# Nanobody mutations at the surface of a Trm112 family protein

## The starting design

The target is a Trm112 family protein, or possibly one domain of it, and the binder is a 124-residue nanobody. Every structure described here, and every gain, loss or neutral effect, is a computational estimate rather than a measurement.

Target sequence: MNSELLEIICCPETKQELLLAERDVVRKINRSIRDGAIKNRGGETVKERIDGGLIRKDGTVLYPIRKDIPILLIDESIKL

Starting nanobody: QVQLQESGGGLVQAGGSLKLSCTASGLTSRILAMGWFRQIARKKREFVASINLIVGRTNYLDSVKGRFIISRDDAKNTLYLQMNSLKPEDTAVYYCAATTELGTEFSEEDFDYWGQGTQVTVSS

The predicted pose of the binder on its target:
Amino acid sequence: MNSELLEIICCPETKQELLLAERDVVRKINRSIRDGAIKNRGGETVKERIDGGLIRKDGTVLYPIRKDIPILLIDESIKL
Amino acid sequence: QVQLQESGGGLVQAGGSLKLSCTASGLTSRILAMGWFRQIARKKREFVASINLIVGRTNYLDSVKGRFIISRDDAKNTLYLQMNSLKPEDTAVYYCAATTELGTEFSEEDFDYWGQGTQVTVSS
Repeated sequence: MNSELLEIICCPETKQELLLAERDVVRKINRSIRDGAIKNRGGETVKERIDGGLIRKDGTVLYPIRKDIPILLIDESIKL
Repeated sequence: QVQLQESGGGLVQAGGSLKLSCTASGLTSRILAMGWFRQIARKKREFVASINLIVGRTNYLDSVKGRFIISRDDAKNTLYLQMNSLKPEDTAVYYCAATTELGTEFSEEDFDYWGQGTQVTVSS
């Protein structure tokens, strides 16, 4: 994910800036996904690991990145 | 499936400091947030501090902000509460709490697992 794309994309819900999740955060989320502890905002248990994430500036929502593609869908997002 | 054990309580003079510890065991990789609550006598447990284990966000009761510091050692599965500038009003049983489902992180209802508590007594 290049930094130039980050300057133009925003949260589809609130229009807030999105920040690339740090590697440690992604690792912690993937550990929780493996253990079945993560539900997305659509109410589904997340079963597939993420390759990265975009965190809303308020720090409360993460949008998954899989195969270098940000998944900017509210129902697929993870409450933090 | 998560067990919590507090330690570090005791008697301290006003203006003094204590550091509480809470060690988690069991299915600790499922823990998403932890916190401290306190209870005076028969009153409802009062939120003191919380930490989100994914992003590190912390929250504090207004009356302890600037005096108490919540922190976590992930490698040791241990939560800490550094309590500075203690006042007699801080006298309470302090409880460690954890959750595997994120909520507001301020309410007793948001936490699923609880320790048995450790007494902190601040003398004037």

Numbering runs sequentially along each chain and follows no antibody scheme. All mutations are in the binder, and each mutant is made from and compared with the incumbent, the best design so far.

The nanobody covers a helical stretch of the target and nearby loops. In CDR1, Ser29 hydrogen-bonds to target Asp35, while Arg30 and Leu32 rest on target Ala37 and Ile38. In CDR2, Leu53 makes a backbone hydrogen bond with target Lys28, Ile54 lies against target Ile29, and Arg57 hydrogen-bonds to the backbone of target Gly59 and Leu80. Framework Asp74 forms a salt bridge with target Lys28, and CDR3's Leu102 covers target Lys79 and Leu80.

## CDR2 and CDR3 near target Lys28 and Leu80

The first mutant is Leu53→Phe/Gly56→Asp. Leu53 has its backbone bond to target Lys28, and Gly56 has no stable contact. The mutant is predicted to bind better and becomes the incumbent. Asp56 forms a salt bridge with that lysine, while Phe53 only grazes it. The new charge pair plausibly outweighs the loss of Ser29's hydrogen bond and two like-charge approaches, Asp56 to target Asp24 and framework Arg72 to target Lys28.

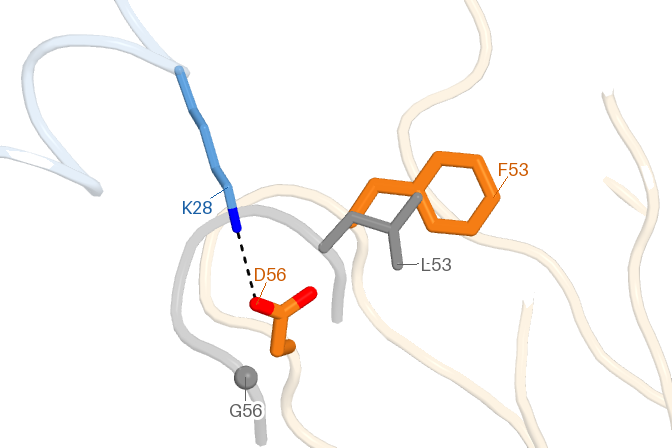
Leu53→Phe/Gly56→Asp beside target Lys28, with old side chains in gray, new ones in orange and target residues in blue. In every panel, a dashed line is a polar contact in that particular model; the text counts only contacts that most of the models share.

Thr100→Trp/Gly103→Asp changes CDR3 residues that brush target Ala37 and Lys79, respectively. By the score it is far inferior. Both contacts stay marginal, so Asp103 gains no salt bridge, and binder Glu101 loses one with target Lys39. The larger side chains may disturb the loop.

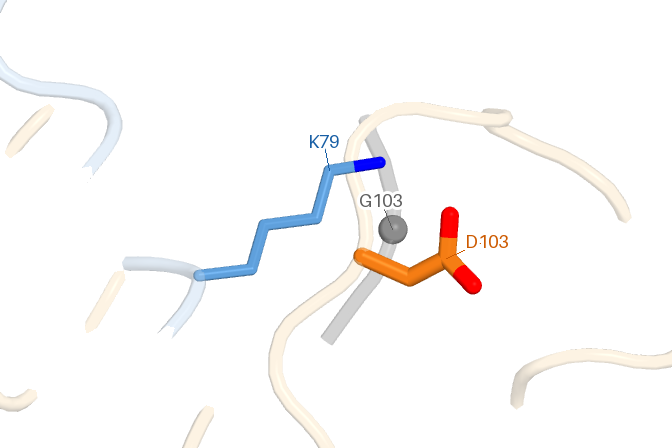
Gly103→Asp next to target Lys79.

In Asn52→Tyr/Val55→Trp, the asparagine lightly touches target Leu80 and the valine sits against target Val25. Predicted binding is much worse. The model cannot place the mutant reliably; two added aromatic side chains may crowd CDR2.

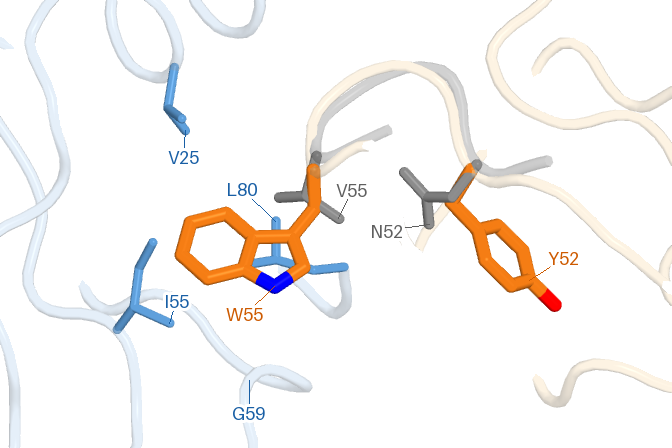
Val55→Trp and Asn52→Tyr with target Val25, Ile55, Gly59 and Leu80.

Arg30→Asn/Val55→Ile/Leu102→Ile alters the residues lying on target Ala37, Val25 and the Lys79–Leu80 pair, in that order. The model finds this mutant far less likely to bind. No dependable pose emerges. Two of the swaps preserve hydrophobicity, so shape may matter, although Asn30 could equally be responsible.

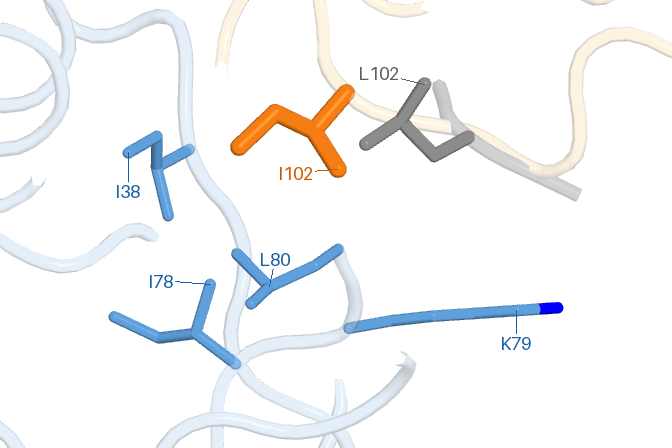
Leu102→Ile among target Ile38, Ile78, Lys79 and Leu80.

Leu102→Asp/Gly103→Arg puts charges where the leucine covers target Lys79 and Leu80 and the glycine skims Lys79. It is predicted to weaken binding greatly. The placement is uncertain, but aspartate is a poor partner for a leucine side chain, and arginine could repel the lysine.

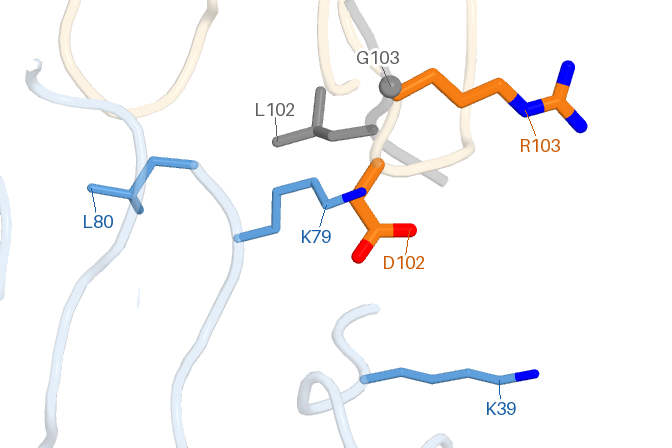
Leu102→Asp/Gly103→Arg near target Lys39, Lys79 and Leu80.

## CDR1 and the target's Asp35–Ala37 stretch

Arg30→Ser/Asn52→Ser/Asp56→Gly shortens the side chains that meet target Ala37, Leu80 and Lys28, respectively. The result is far inferior by the score, with no well-defined complex. Glycine cannot keep Asp56's salt bridge, which is one likely cost.

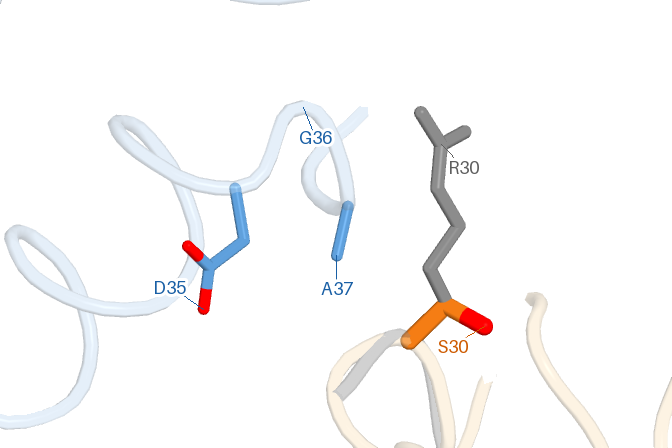
Arg30→Ser, with the mutant laid onto the incumbent's pose, near target Asp35, Gly36 and Ala37.

Next is Arg30→His/Thr99→Ala/Phe106→Tyr. Arg30 leans on target Ala37, and the two CDR3 residues have no lasting contact. This combination is predicted to strengthen binding, and all three mutations carry forward. His30 keeps the Ala37 contact and adds a hydrogen bond to the backbone of target Asp35. A compact ring that both packs and bonds seems to suit this spot, though Ala99 and Tyr106 could help indirectly without touching the target.

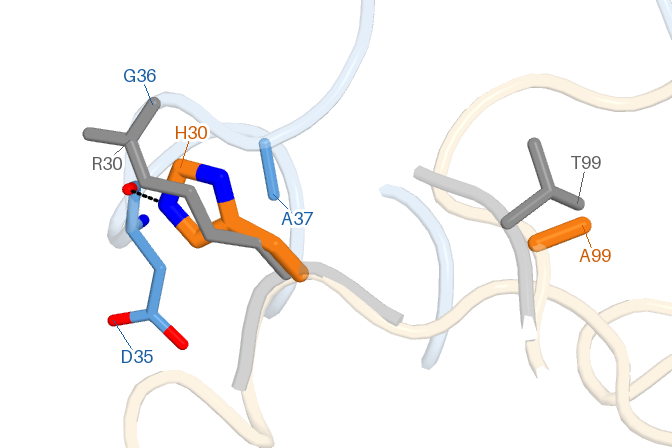
Arg30→His and Thr99→Ala, shown with target Asp35, Gly36 and Ala37.

His30→Ser/Leu32→His replaces that histidine along with a leucine that now only brushes target Ser32 and Ala37. The mutant is predicted to bind worse. Ser30 loses the backbone bond and scarcely reaches Ala37. His32 hydrogen-bonds to target Ser32, Leu102 gains a backbone bond with target Lys79, and Thr104 meets target Thr60, but these additions apparently do not compensate.

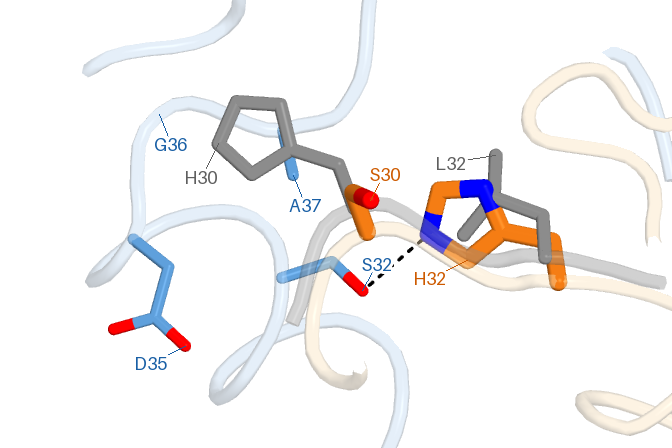
Leu32→His and His30→Ser beside target Ser32, Asp35, Gly36 and Ala37.

His30→Lys/Asn52→Gln/Phe53→Asn changes the residue holding target Asp35 and Ala37, plus two in faint contact with target Leu80 and Lys28. Binding is much less likely, by the model. Gln52 settles against Leu80, Asn53 makes a backbone bond with Lys28, and Asp56 is no longer close to target Asp24. Those changes look favorable, so suspicion falls on flexible Lys30, which only grazes the histidine's former partners.

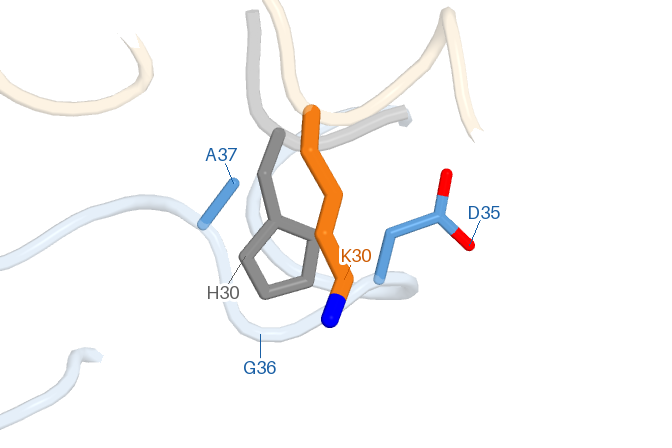
His30→Lys with target Asp35, Gly36 and Ala37.

## Along the target helix

In Val55→Leu/Asp56→Asn, the valine contacts target Val25, and the aspartate pairs with target Lys28 while lying near target Asp24. This mutant is inferior by the score. Leu55 reaches both Val25 and target Leu80, but neutral Asn56 hardly touches Lys28. The salt bridge appears to be worth more than the extra packing and the relief from Asp24.

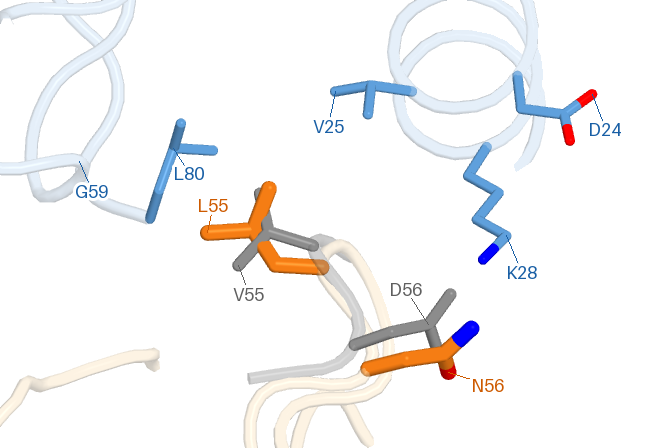
Val55→Leu/Asp56→Asn among target Asp24, Val25, Lys28, Gly59 and Leu80.

Leu32→Phe/Gly103→Leu enlarges two residues with marginal contacts, the first to target Ser32 and Ala37 and the second to target Lys79. Predicted binding weakens sharply, and the model settles on no clear arrangement. A light contact evidently need not mean there is room to fill.

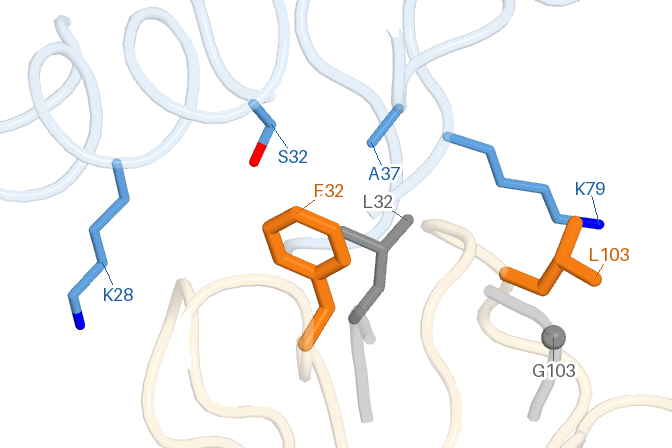
Leu32→Phe/Gly103→Leu with target Lys28, Ser32, Ala37 and Lys79.

Leu32→Tyr/Asp56→Ser changes the same leucine and the partner of target Lys28. It is predicted to bind far worse. Without a trustworthy pose, a poorly fitting ring cannot be distinguished from the missing charge as the cause.

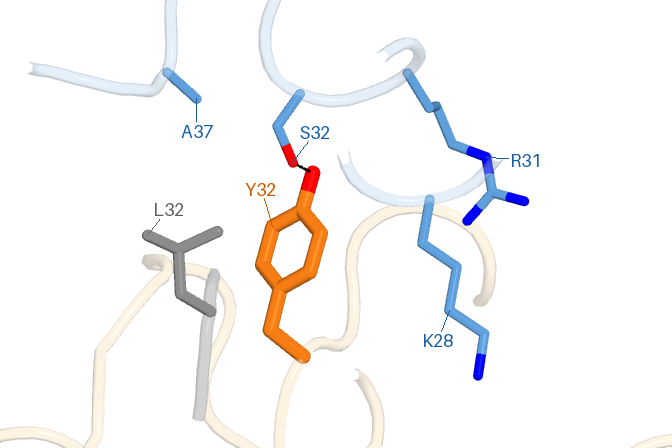
Leu32→Tyr near target Lys28, Arg31, Ser32 and Ala37.

Asp56→Trp/Leu102→Tyr places aromatics at the salt bridge to target Lys28 and the contact with target Leu80. The score rates it far inferior. The nanobody shifts, and Tyr102 hydrogen-bonds to the backbone of target Lys28 and Ile29 while contacting target Ile29, Ser32, Ile38 and Leu80. Ile54 gains target Val25, but Trp56 finds no stable partner, and binder Ser29 and His30 lose their hold on target Asp35 and Ala37. One well-connected residue seems unable to replace several separate anchors.

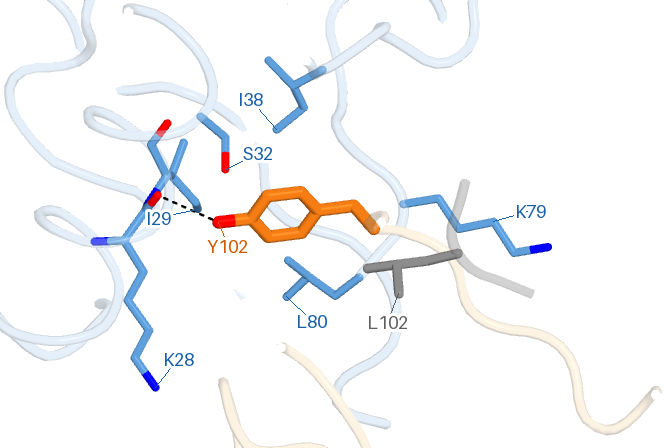
Leu102→Tyr among target Lys28, Ile29, Ser32, Ile38, Lys79 and Leu80.

## The target's C-terminal residues and the surrounding rim

Leu32→Ile/Arg57→Asp changes the leucine near target Ser32 and Ala37 and the arginine bonded to the backbone of target Gly59 and Leu80. The model makes binding far less likely and offers no reliable pose. Aspartate cannot donate hydrogen bonds to backbone oxygens as arginine can, which may explain part of the loss.

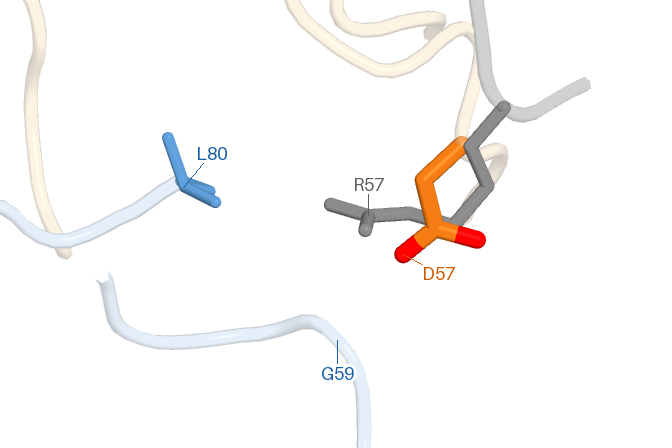
Arg57→Asp beside target Gly59 and Leu80.

Thr104→Pro/Glu105→Leu concerns two CDR3 residues with no persistent target contact. The mutant is superior by the score and takes over as incumbent. Neither new residue engages the target, yet Glu101 gains a salt bridge with target Lys79, Leu102 makes a backbone bond to that lysine, and Leu32 rests on target Ile38 again. Proline's rigidity or the removal of a charge may favor a better loop shape.

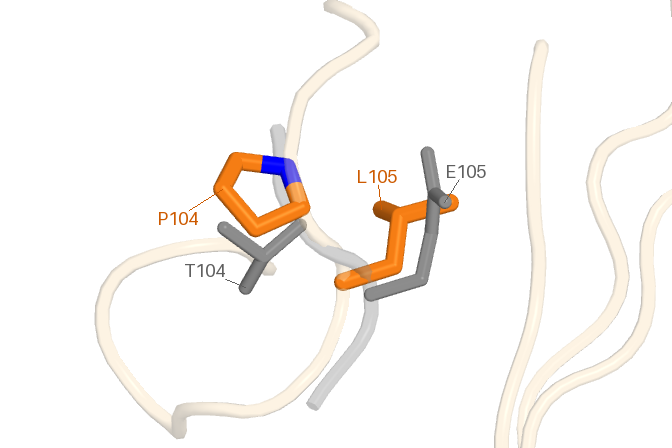
Thr104→Pro/Glu105→Leu, with no target residue near enough to be drawn.

Leu32→Arg/Leu102→Val replaces the leucines on target Ile38 and on target Lys79 and Leu80. A large weakening of binding is predicted. Arg32 touches and hydrogen-bonds to target Ser32 instead of Ile38, and Val102 keeps only Leu80. Also lost are His30's hydrogen bond, Glu101's salt bridge and a contact between Val55 and target Leu80, suggesting that the leucines help seat all three loops.

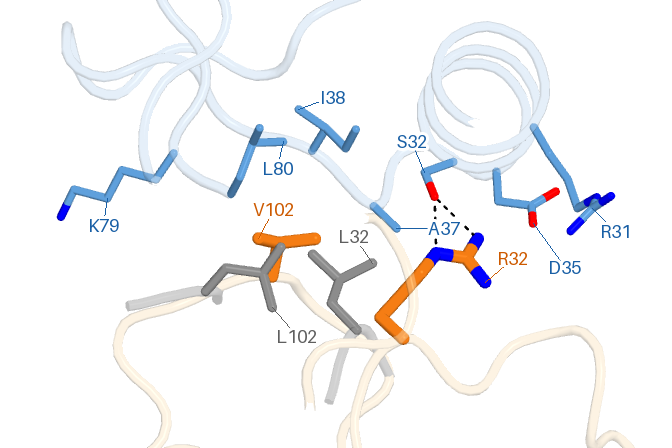
Leu32→Arg/Leu102→Val with target Arg31, Ser32, Asp35, Ala37, Ile38, Lys79 and Leu80.

Leu32→Pro/Asp56→Ser/Leu102→His removes both of those leucines and the salt-bridge partner of target Lys28. Predicted binding is far worse, and the docking is unresolved. Changing an anchor in every loop probably leaves too little to hold the nanobody in place.

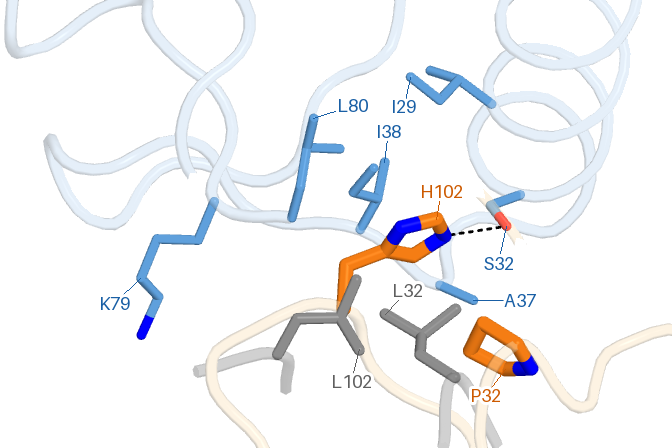
Leu102→His and Leu32→Pro among target Ile29, Ser32, Ala37, Ile38, Lys79 and Leu80.

In Ser29→Tyr/Gly103→Val, the serine lies against target Asp35 and the glycine now skims target Leu80. The mutant is much inferior by the score. Tyr29 still meets Asp35 and Val103 grazes target Lys79, but His30's hydrogen bond disappears, as do the links from Glu101 and Leu102 to Lys79. Added bulk may displace the neighboring residues in each loop.

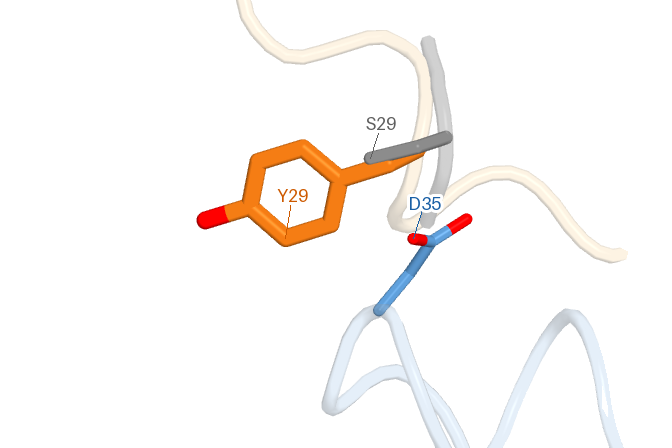
Ser29→Tyr against target Asp35.

His30→Tyr/Ile54→Phe/Leu102→Tyr changes the residues on target Asp35 and Ala37, on target Lys28 and Ile29, and on target Lys79 and Leu80, respectively. By the model, it is far less likely to bind. No credible pose is found, perhaps because three larger side chains overfill sites that are already occupied.

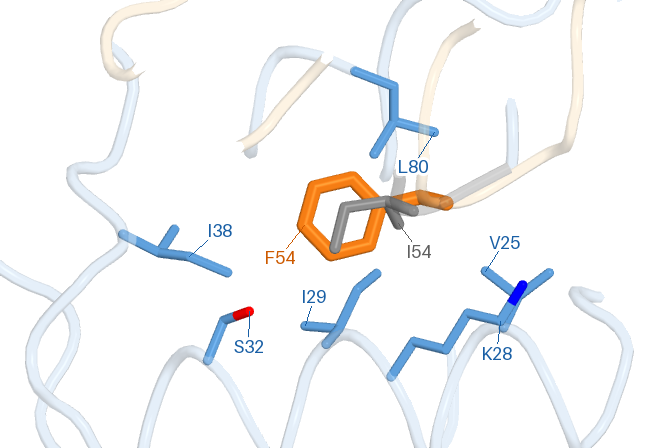
Ile54→Phe among target Val25, Lys28, Ile29, Ser32, Ile38 and Leu80.

## The resulting interface

The best design carries Arg30→His/Leu53→Phe/Gly56→Asp/Thr99→Ala/Thr104→Pro/Glu105→Leu/Phe106→Tyr. It is predicted to bind far better than the starting nanobody, and its modelled interface is confident.

Final nanobody: QVQLQESGGGLVQAGGSLKLSCTASGLTSHILAMGWFRQIARKKREFVASINFIVDRTNYLDSVKGRFIISRDDAKNTLYLQMNSLKPEDTAVYYCAAATELGPLYSEEDFDYWGQGTQVTVSS

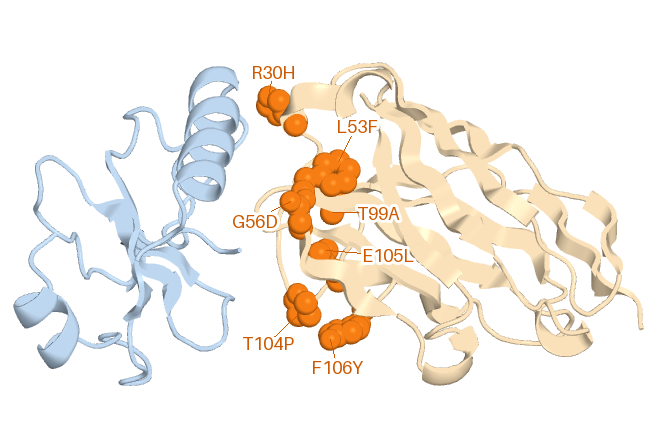
The final complex, with the target in pale blue, the binder in pale orange and side chains that differ from the start as orange spheres.

The predictions favor moderately sized aliphatic side chains over the target's hydrophobic patch: binder Leu32 on Ile38, Ile54 on Ile29 and Lys28, Val55 on Val25 and Leu80, and Leu102 on Leu80. Around the patch, they favor binder acids facing the target's lysines, Asp56 at Lys28 and Glu101 at Lys79, even with target Asp24 close to Asp56. They also favor hydrogen bonds to the target backbone, from His30 to Asp35 and from Arg57 to Gly59 and Leu80. Small binder Ser29 rests on target Asp35, and CDR3 fares best with Gly103 followed by Pro104 and Leu105, which seem to act through loop shape.

The predictions disfavor adding aromatic bulk over the patch, putting charges in place of the two contact leucines, removing the acid at binder position 56, and giving position 103 a side chain. Because every mutant combines mutations, these preferences are inferred from patterns, and none is established for a single residue alone.